Fitting a nanobody to the helices of a DUF2383 domain-containing protein

A helical surface that mixes greasy leucine and methionine with histidine, glutamine and charged residues poses a double problem. A binder must cover the nonpolar side chains while giving any buried polar groups partners to replace water. Here the surface belongs to a DUF2383 domain-containing protein, and the binder is a nanobody.

Target sequence: MSRAHIIAVGMINSRFVELLAGNTSAQLHAETSMAIEMAHSLGAIDTSEHRHFVARQDRILERQHQDLMAKLEGFRA

Starting nanobody: QVQLQESGGGLVQAGGSLRLSCAASGTIVSTSLNGWYRQAPGKEREFVATISILDYKKYADSVKGRFTISRDNAKNTVYLQMNSLKPEDTAVYYCAVLRLGSRISGYWGQGTQVTVSS

A model of the two together, with the target as the first chain:
Amino acid sequence: MSRAHIIAVGMINSRFVELLAGNTSAQLHAETSMAIEMAHSLGAIDTSEHRHFVARQDRILERQHQDLMAKLEGFRA
Amino acid sequence: QVQLQESGGGLVQAGGSLRLSCAASGTIVSTSLNGWYRQAPGKEREFVATISILDYKKYADSVKGRFTISRDNAKNTVYLQMNSLKPEDTAVYYCAVLRLGSRISGYWGQGTQVTVSS
Repeated sequence: MSRAHIIAVGMINSRFVELLAGNTSAQLHAETSMAIEMAHSLGAIDTSEHRHFVARQDRILERQHQDLMAKLEGFRA
Repeated sequence: QVQLQESGGGLVQAGGSLRLSCAASGTIVSTSLNGWYRQAPGKEREFVATISILDYKKYADSVKGRFTISRDNAKNTVYLQMNSLKPEDTAVYYCAVLRLGSRISGYWGQGTQVTVSS
């Protein structure tokens, strides 16, 4: 593994740790997306890895959205 | 104090279009989960559409391809564009906002009537 690959995956994975811990902020999602796209544009991750990380973030986003919908529906009058 | 004011409802013929608006005060729509729900007479209130702070959008299957949720952050307003309306879309439509942050709280509008005639 190249040094660039190790650094890129480390930066991406540290953001996923925060997302999975429940951080739903737009800032963290933007940082995660930027880390993934920058890593791919620089060739630090390949196309297969890029697809994997994008799909993982999309799944987390969907789950977070569903949890928020459930909370909203709990306030129904 | 959070207030939601729905508008844009009315009577429209089948196949027609309406645009619902939900003007919010006391909360910021761009940092909230926003949604539209509807309730037909004698039925339970049902989910129609939601939009997240990241512009992730979700729709009920019965409205996919016909309805579009959006928001205008400068006007602090959420929209529901309803196209190809059917009589079964007849309902009271409610705007909903889930305020995010250290304390999560939910708010509902008073509703606007949409009536689709055949």

All structures and binding effects described here are computed predictions, not experimental measurements. Numbering is sequential along each chain and follows no antibody scheme. Every change is in the nanobody, whose binding loops are CDR1, CDR2 and CDR3, and each variant is compared with the parent sequence, the best design so far.

In CDR3, Ile104 rests against target Lys71, and Ser105 grazes target Phe75. Would Ile104Leu/Ser105Pro hold the target more firmly? No, far less firmly in the prediction, which finds no reliable pose. Proline may restrict the loop, though the reshaped side chain at 104 could also matter.

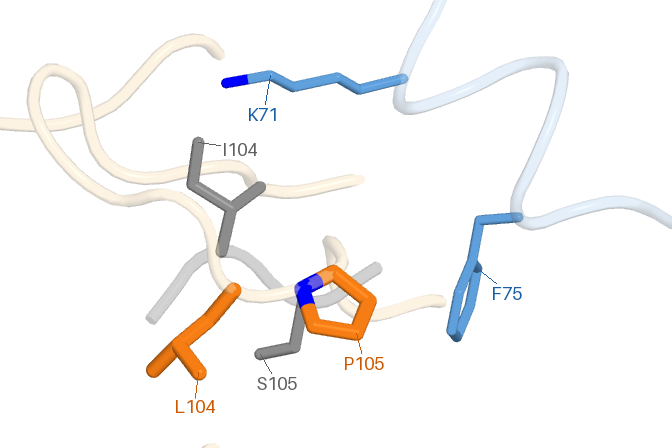
Ile104Leu/Ser105Pro near target Lys71 and Phe75, with old side chains gray, new ones orange and target residues blue. The close-ups each come from a single predicted structure, whose polar contacts are dashed; the discussion ignores those that don't recur across predictions.

Lys58 in CDR2 touches target His65 and hydrogen-bonds to target Gln66. Would Lys58Arg/Ile104Val, which also shortens the side chain against target Lys71, beat the parent sequence? Probably not; it is predicted to fall far short. Both changes are conservative, and no dependable complex emerges to explain the loss.

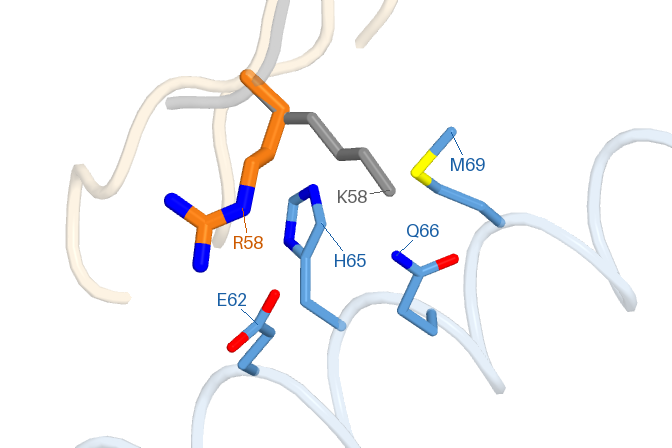
Lys58Arg overlaid on the parent pose, near target Glu62, His65 and Gln66.

Leu33Phe/Lys58His/Ala96Phe alters that same lysine, along with Leu33, which meets target Leu68 and Met69, and Ala96, which meets target Leu72. Is there a binding penalty? Yes, a large predicted one, with no clear placement. Two added phenyl rings may crowd the helix.

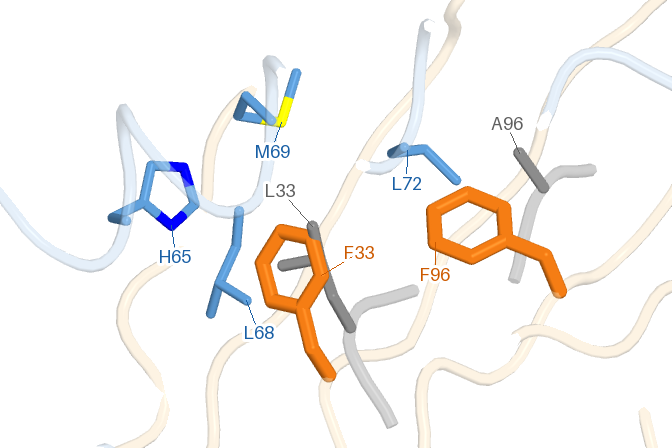
Leu33Phe and Ala96Phe near target Leu68, Met69 and Leu72.

Would Leu33Tyr/Ser105Lys, replacing the leucine on target Leu68 and Met69 and the serine beside target Phe75, tighten the hold? No, the modelled hold is far weaker. The pose is too uncertain to assign blame to either change.

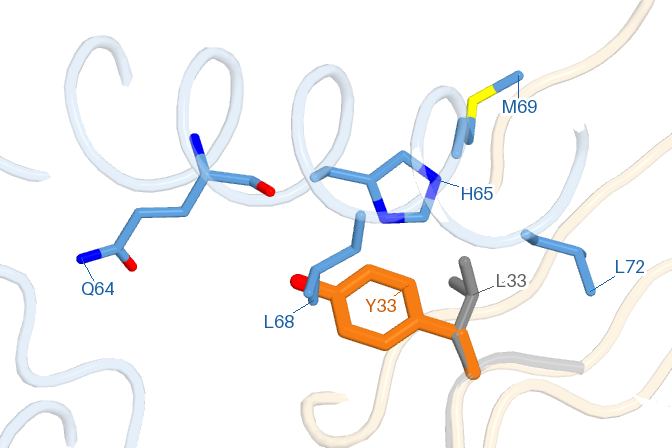
Leu33Tyr overlaid on the parent pose, near target His65, Leu68 and Met69.

Binder Thr50 hydrogen-bonds to target His65 and touches target Met69, while Lys58 reaches target His65 and Gln66. Would Thr50Phe/Lys58Gly outperform the parent sequence? Probably not; it computes as far worse, without a settled pose. Removing two hydrogen-bonding side chains is a plausible cause.

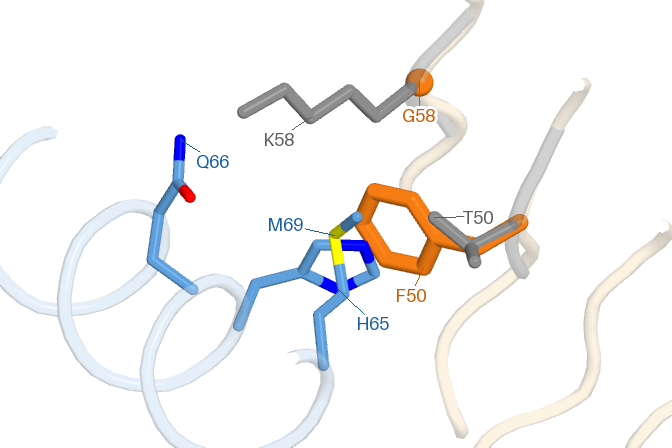
Thr50Phe/Lys58Gly overlaid on the parent pose, near target His65, Gln66 and Met69.

Ser52 in CDR2 only brushes target His65. Is there a penalty for Ser52Tyr/Lys58Arg/Ser105Lys, which also revisits the contacts with target Gln66 and Phe75? None; predicted binding improves, and this becomes the parent sequence. Tyr52 lies against target Leu61, Gln64, His65 and Leu68 and hydrogen-bonds to that glutamine. Arg58 touches target His65 and Gln66, Lys105 stays peripheral, and neighboring CDR2 contacts shift. The tyrosine probably helps by covering surface that serine cannot reach, although it is not tested alone.

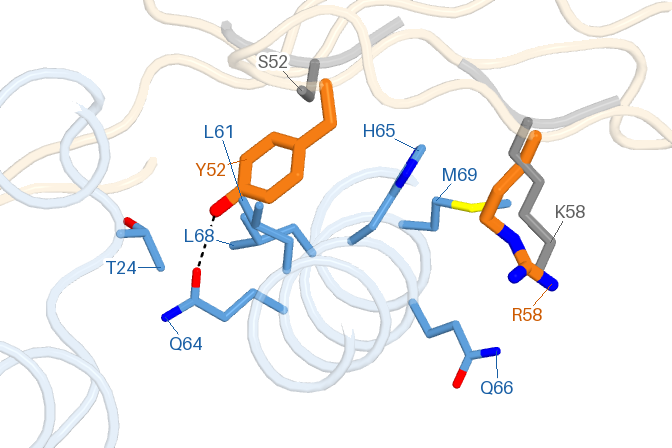
Ser52Tyr and Lys58Arg near target Leu61, Gln64, His65 and Gln66.

Binder Leu54 leans on target His29, and Ile104 on target Lys71. Would Leu54Asn/Ile104Val grip more firmly? No, the expected grip is much weaker, and no trustworthy pose appears. Both changes reduce nonpolar surface, which may cost packing.

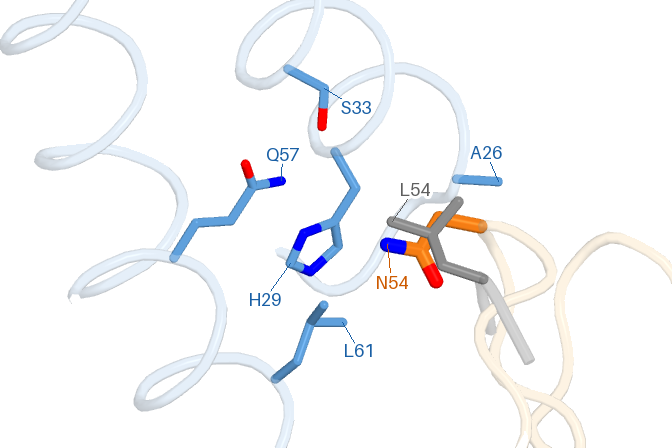
Leu54Asn near target Ala26, His29 and Ser33.

Leu98 in CDR3 sits among target Leu68, Lys71, Leu72 and Phe75, sharing the lysine with binder Ile104. Would Leu98Val/Ile104Lys beat the parent sequence? Probably not; it is predicted to fall short. Val98 keeps only target Leu72, while Lys104 touches target Leu68 and Lys71, and binder Tyr56 loses a hydrogen bond to target Asp58. Valine seems too short for this patch, and the neighboring lysines may repel.

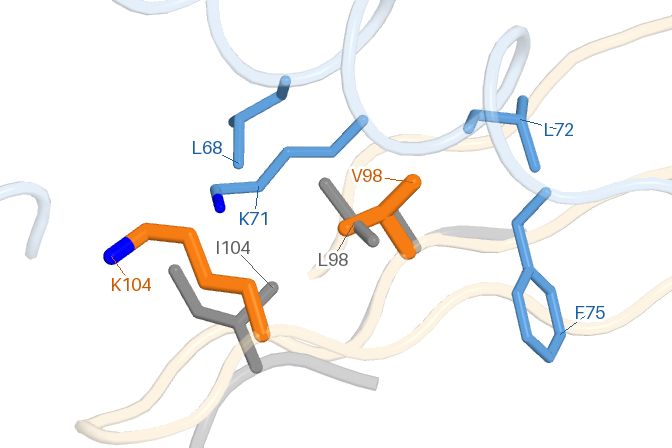
Leu98Val/Ile104Lys near target Leu68, Lys71, Leu72 and Phe75.

Ile51Leu/Val97Tyr/Leu98Trp enlarges that well-surrounded leucine and alters Ile51 and Val97, which skim target His65 and Leu72 respectively. Does binding suffer? Yes, heavily in the model, which cannot place the nanobody reliably. The large rings may not fit.

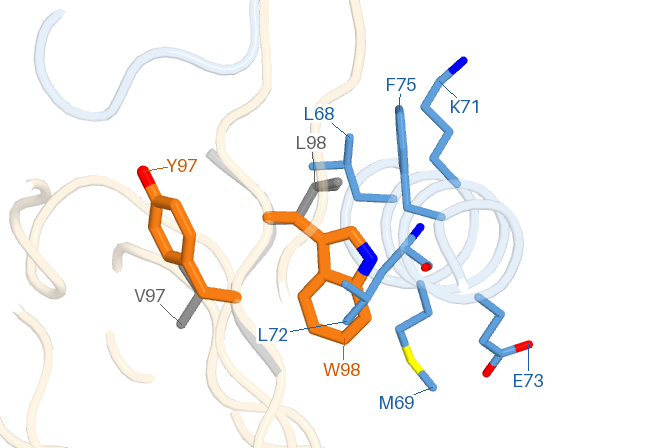
Val97Tyr and Leu98Trp overlaid on the parent pose, near target Leu68, Leu72 and Phe75.

Arg99 in CDR3 has no lasting target contact, whereas Leu54 touches target His29. Would Leu54Asn/Arg99Glu strengthen the hold? No, it is predicted to weaken greatly. Reversing a loop charge might contribute, but there is no credible pose to show how.

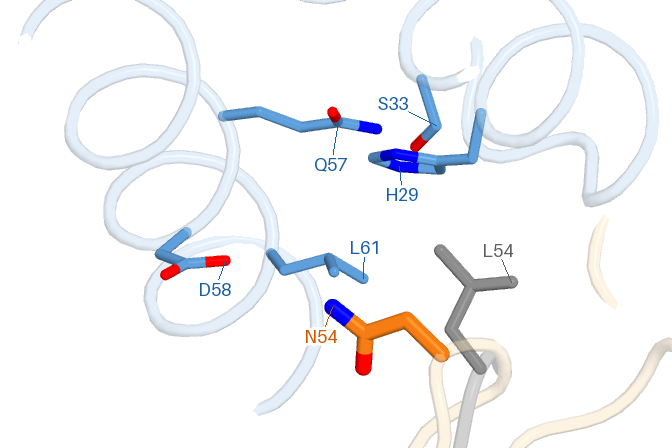
Leu54Asn near target His29, Ser33 and Leu61.

Binder Ile53 contacts target Ala26, His29 and Leu61, with Leu54 on the same histidine. Would Ile53Ala/Leu54Asn outdo the parent sequence? Most likely, yes; it computes as better and is carried forward. Ala53 retains target Ala26 and His29, and Asn54 keeps the histidine while hydrogen-bonding to target Ser33. Binder Tyr52 gains a hydrogen bond to the backbone of target Thr24. Asn54 appeared in two losing variants beside Ile53, so a smaller neighbor may give it room, though those variants carried other changes too.

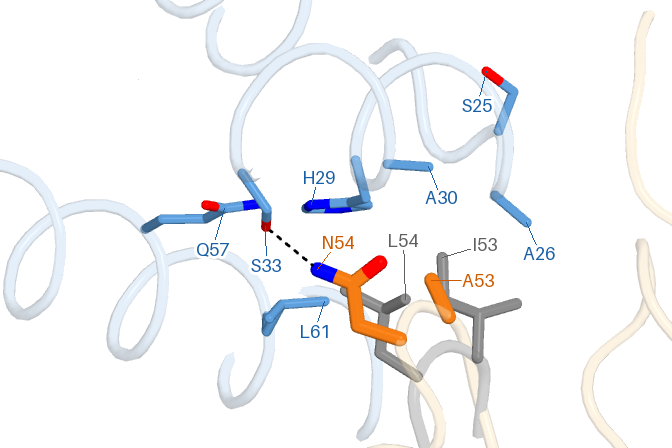
Ile53Ala/Leu54Asn near target Ala26, His29 and Ser33.

Is there a cost to Asn54Pro/Gly106Pro, which replaces the partner of target His29 and Ser33 and a glycine grazing target Leu72 and Phe75? Yes, a large computed one. Pro54 touches target Ala30 instead, Pro106 meets target Phe75, and Ala53 leaves target Ala26. The lost hydrogen bond and stiffer loops may both contribute.

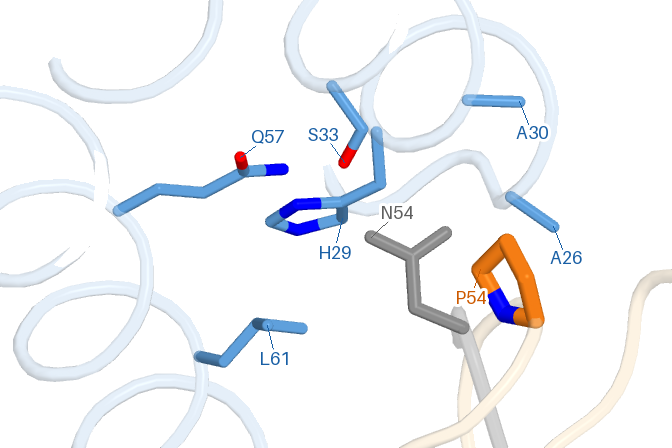
Asn54Pro near target His29, Ala30 and Ser33.

Binder Tyr56 covers target Leu61, Glu62 and His65, and Leu100 touches target Leu68. Would Tyr56Gln/Leu100Trp bind more firmly? No, far less firmly by prediction, with the pose unresolved. Losing a ring in CDR2 or adding bulk in CDR3 could be responsible.

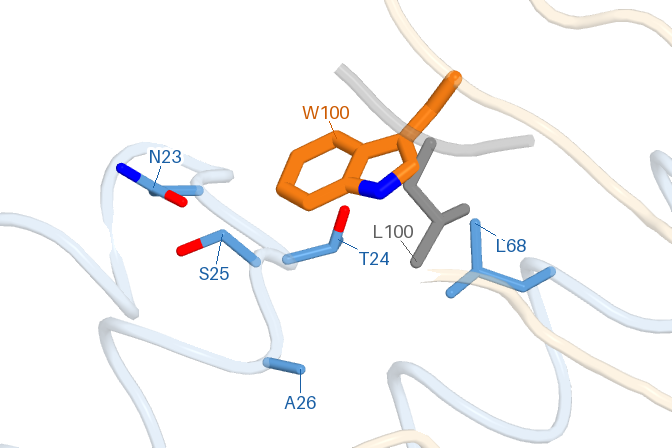
Leu100Trp overlaid on the parent pose, near target Thr24, Ala26 and Leu68.

Binder Arg58 now forms a salt bridge with target Glu62 and touches target His65, Gln66 and Met69. Leu33 meets target His65, Leu68 and Met69, and Thr31 skims target Ala26. Would Thr31Ile/Leu33Thr/Arg58Tyr beat the parent sequence? Probably not; it is modelled as far worse, with no convincing complex. Giving up both a charge pair and nonpolar packing may explain this.

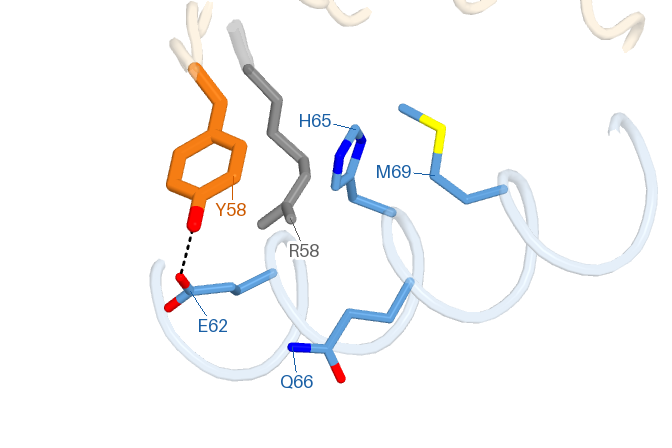
Arg58Tyr near target Glu62, His65, Gln66 and Met69.

Ser30Ile/Arg58Trp replaces the same arginine and a serine that hardly reaches target Ala26. Any penalty? Yes, a steep predicted one. Ile30 makes no lasting contact, while Trp58 lies on target Leu61 and His65 and hydrogen-bonds to target Glu62. Binder Thr50 and Leu33 lose some packing. A neutral ring seems a poor substitute for the salt bridge.

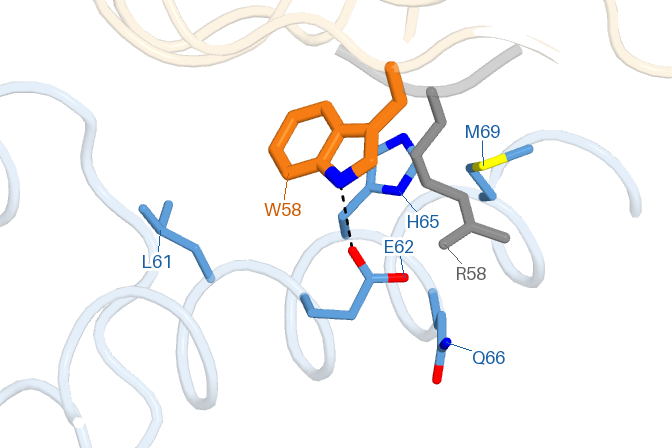
Arg58Trp near target Leu61, Glu62 and His65.

Binder Leu33 still sits on target His65, Leu68 and Met69, while Arg103 has no steady target partner. Would Leu33Tyr/Arg103Lys hold more firmly? Yes, the predicted hold improves, making this the parent sequence. Tyr33 keeps those contacts, adds target Leu72, and hydrogen-bonds to both the side chain and backbone of target His65. Binder Thr50 gives up target His65 and Met69, Tyr56 gains a hydrogen bond to target Glu62, and Lys103 has no steady contact. Tyr33 appears to take over the threonine's role. Its earlier appearance in a losing variant suggests that it depends on context, perhaps the remodelled CDR2.

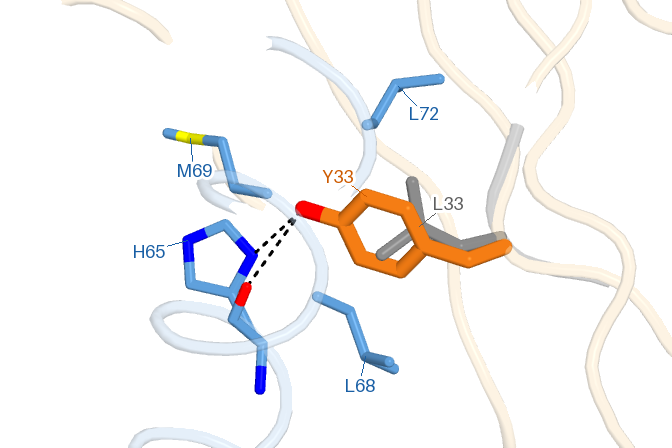
Leu33Tyr near target His65, Leu68, Met69 and Leu72.

Thr31Phe/Tyr56Lys/Gly106Ile replaces the tyrosine on target Leu61, Glu62 and His65, plus two residues lightly touching target Ala26, Leu72 and Phe75. Would it surpass the parent sequence? Probably not; it is expected to fall far short, and its pose is uncertain. Lysine may not replace the ring's broad contact, and the other changes add bulk.

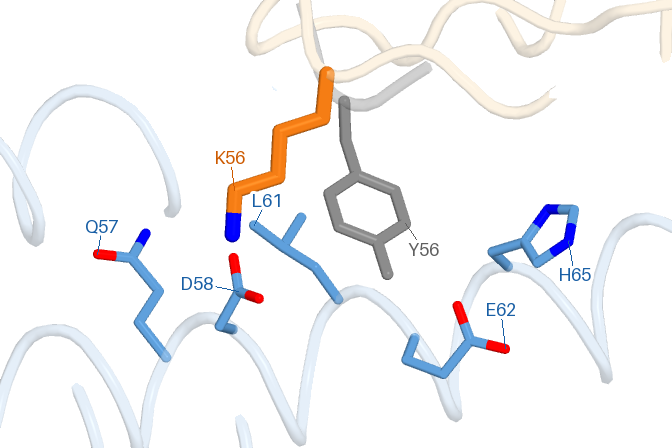
Tyr56Lys overlaid on the parent pose, near target Asp58, Leu61 and Glu62.

Binder Asn54 hydrogen-bonds to target Ser33 and the backbone of target His29 and Ala30, Arg58 pairs with target Glu62, and Leu100 touches target Leu68. Does Asn54Ser/Arg58Tyr/Leu100Gly carry a penalty? Yes, a large predicted one, leaving no reliable pose. Three contact points change together, so their shares cannot be separated.

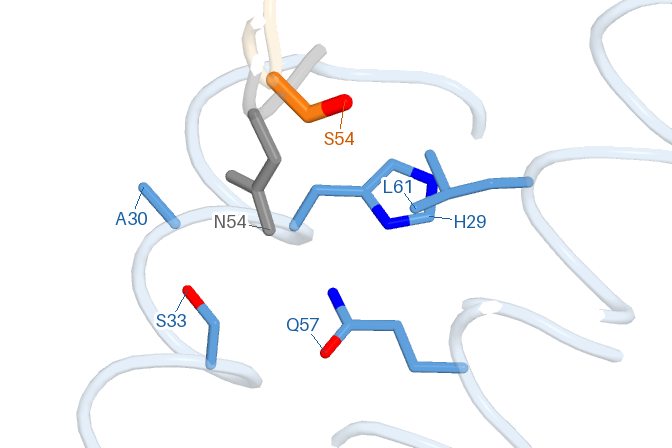
Asn54Ser overlaid on the parent pose, near target His29, Ala30 and Ser33.

The best design carries Leu33Tyr/Ser52Tyr/Ile53Ala/Leu54Asn/Lys58Arg/Arg103Lys/Ser105Lys. It is predicted to bind far better than the start, with a confidently modelled interface.

Final nanobody: QVQLQESGGGLVQAGGSLRLSCAASGTIVSTSYNGWYRQAPGKEREFVATIYANDYKRYADSVKGRFTISRDNAKNTVYLQMNSLKPEDTAVYYCAVLRLGSKIKGYWGQGTQVTVSS

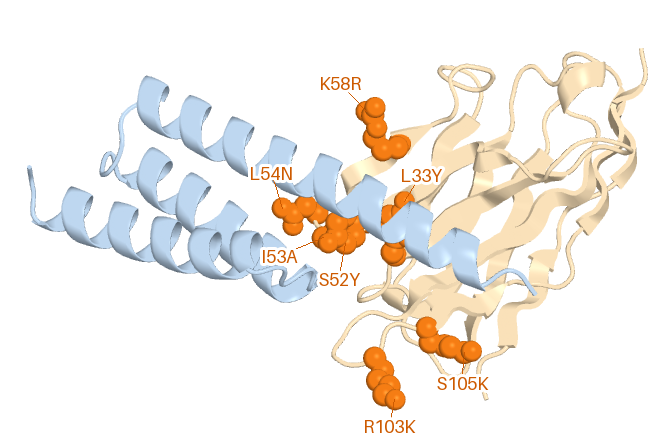
The final complex, with the target pale blue, the binder pale orange and side chains that differ from the start as orange spheres.

Against this target, the predictions favor side chains that pack and hydrogen-bond at once: binder tyrosines at 33, 52 and 56, facing target His65, Gln64 and Glu62 respectively. They also favor a small Ala53 paired with a polar Asn54 near target His29 and Ser33, and a positive Arg58 opposite target Glu62.

Farther along, binder Ala96, Leu98, Leu100 and Ile104 supply nonpolar cover for target Leu68, Lys71, Leu72 and Phe75. Framework Tyr37, Phe47 and Trp108 add contacts but were never varied. The predictions discourage loop prolines, large rings at binder 96, 98 or 100, shorter side chains at 98 or 104, and loss of the charge at 58. Each warning comes from combined changes, so judge a side chain together with its neighbors.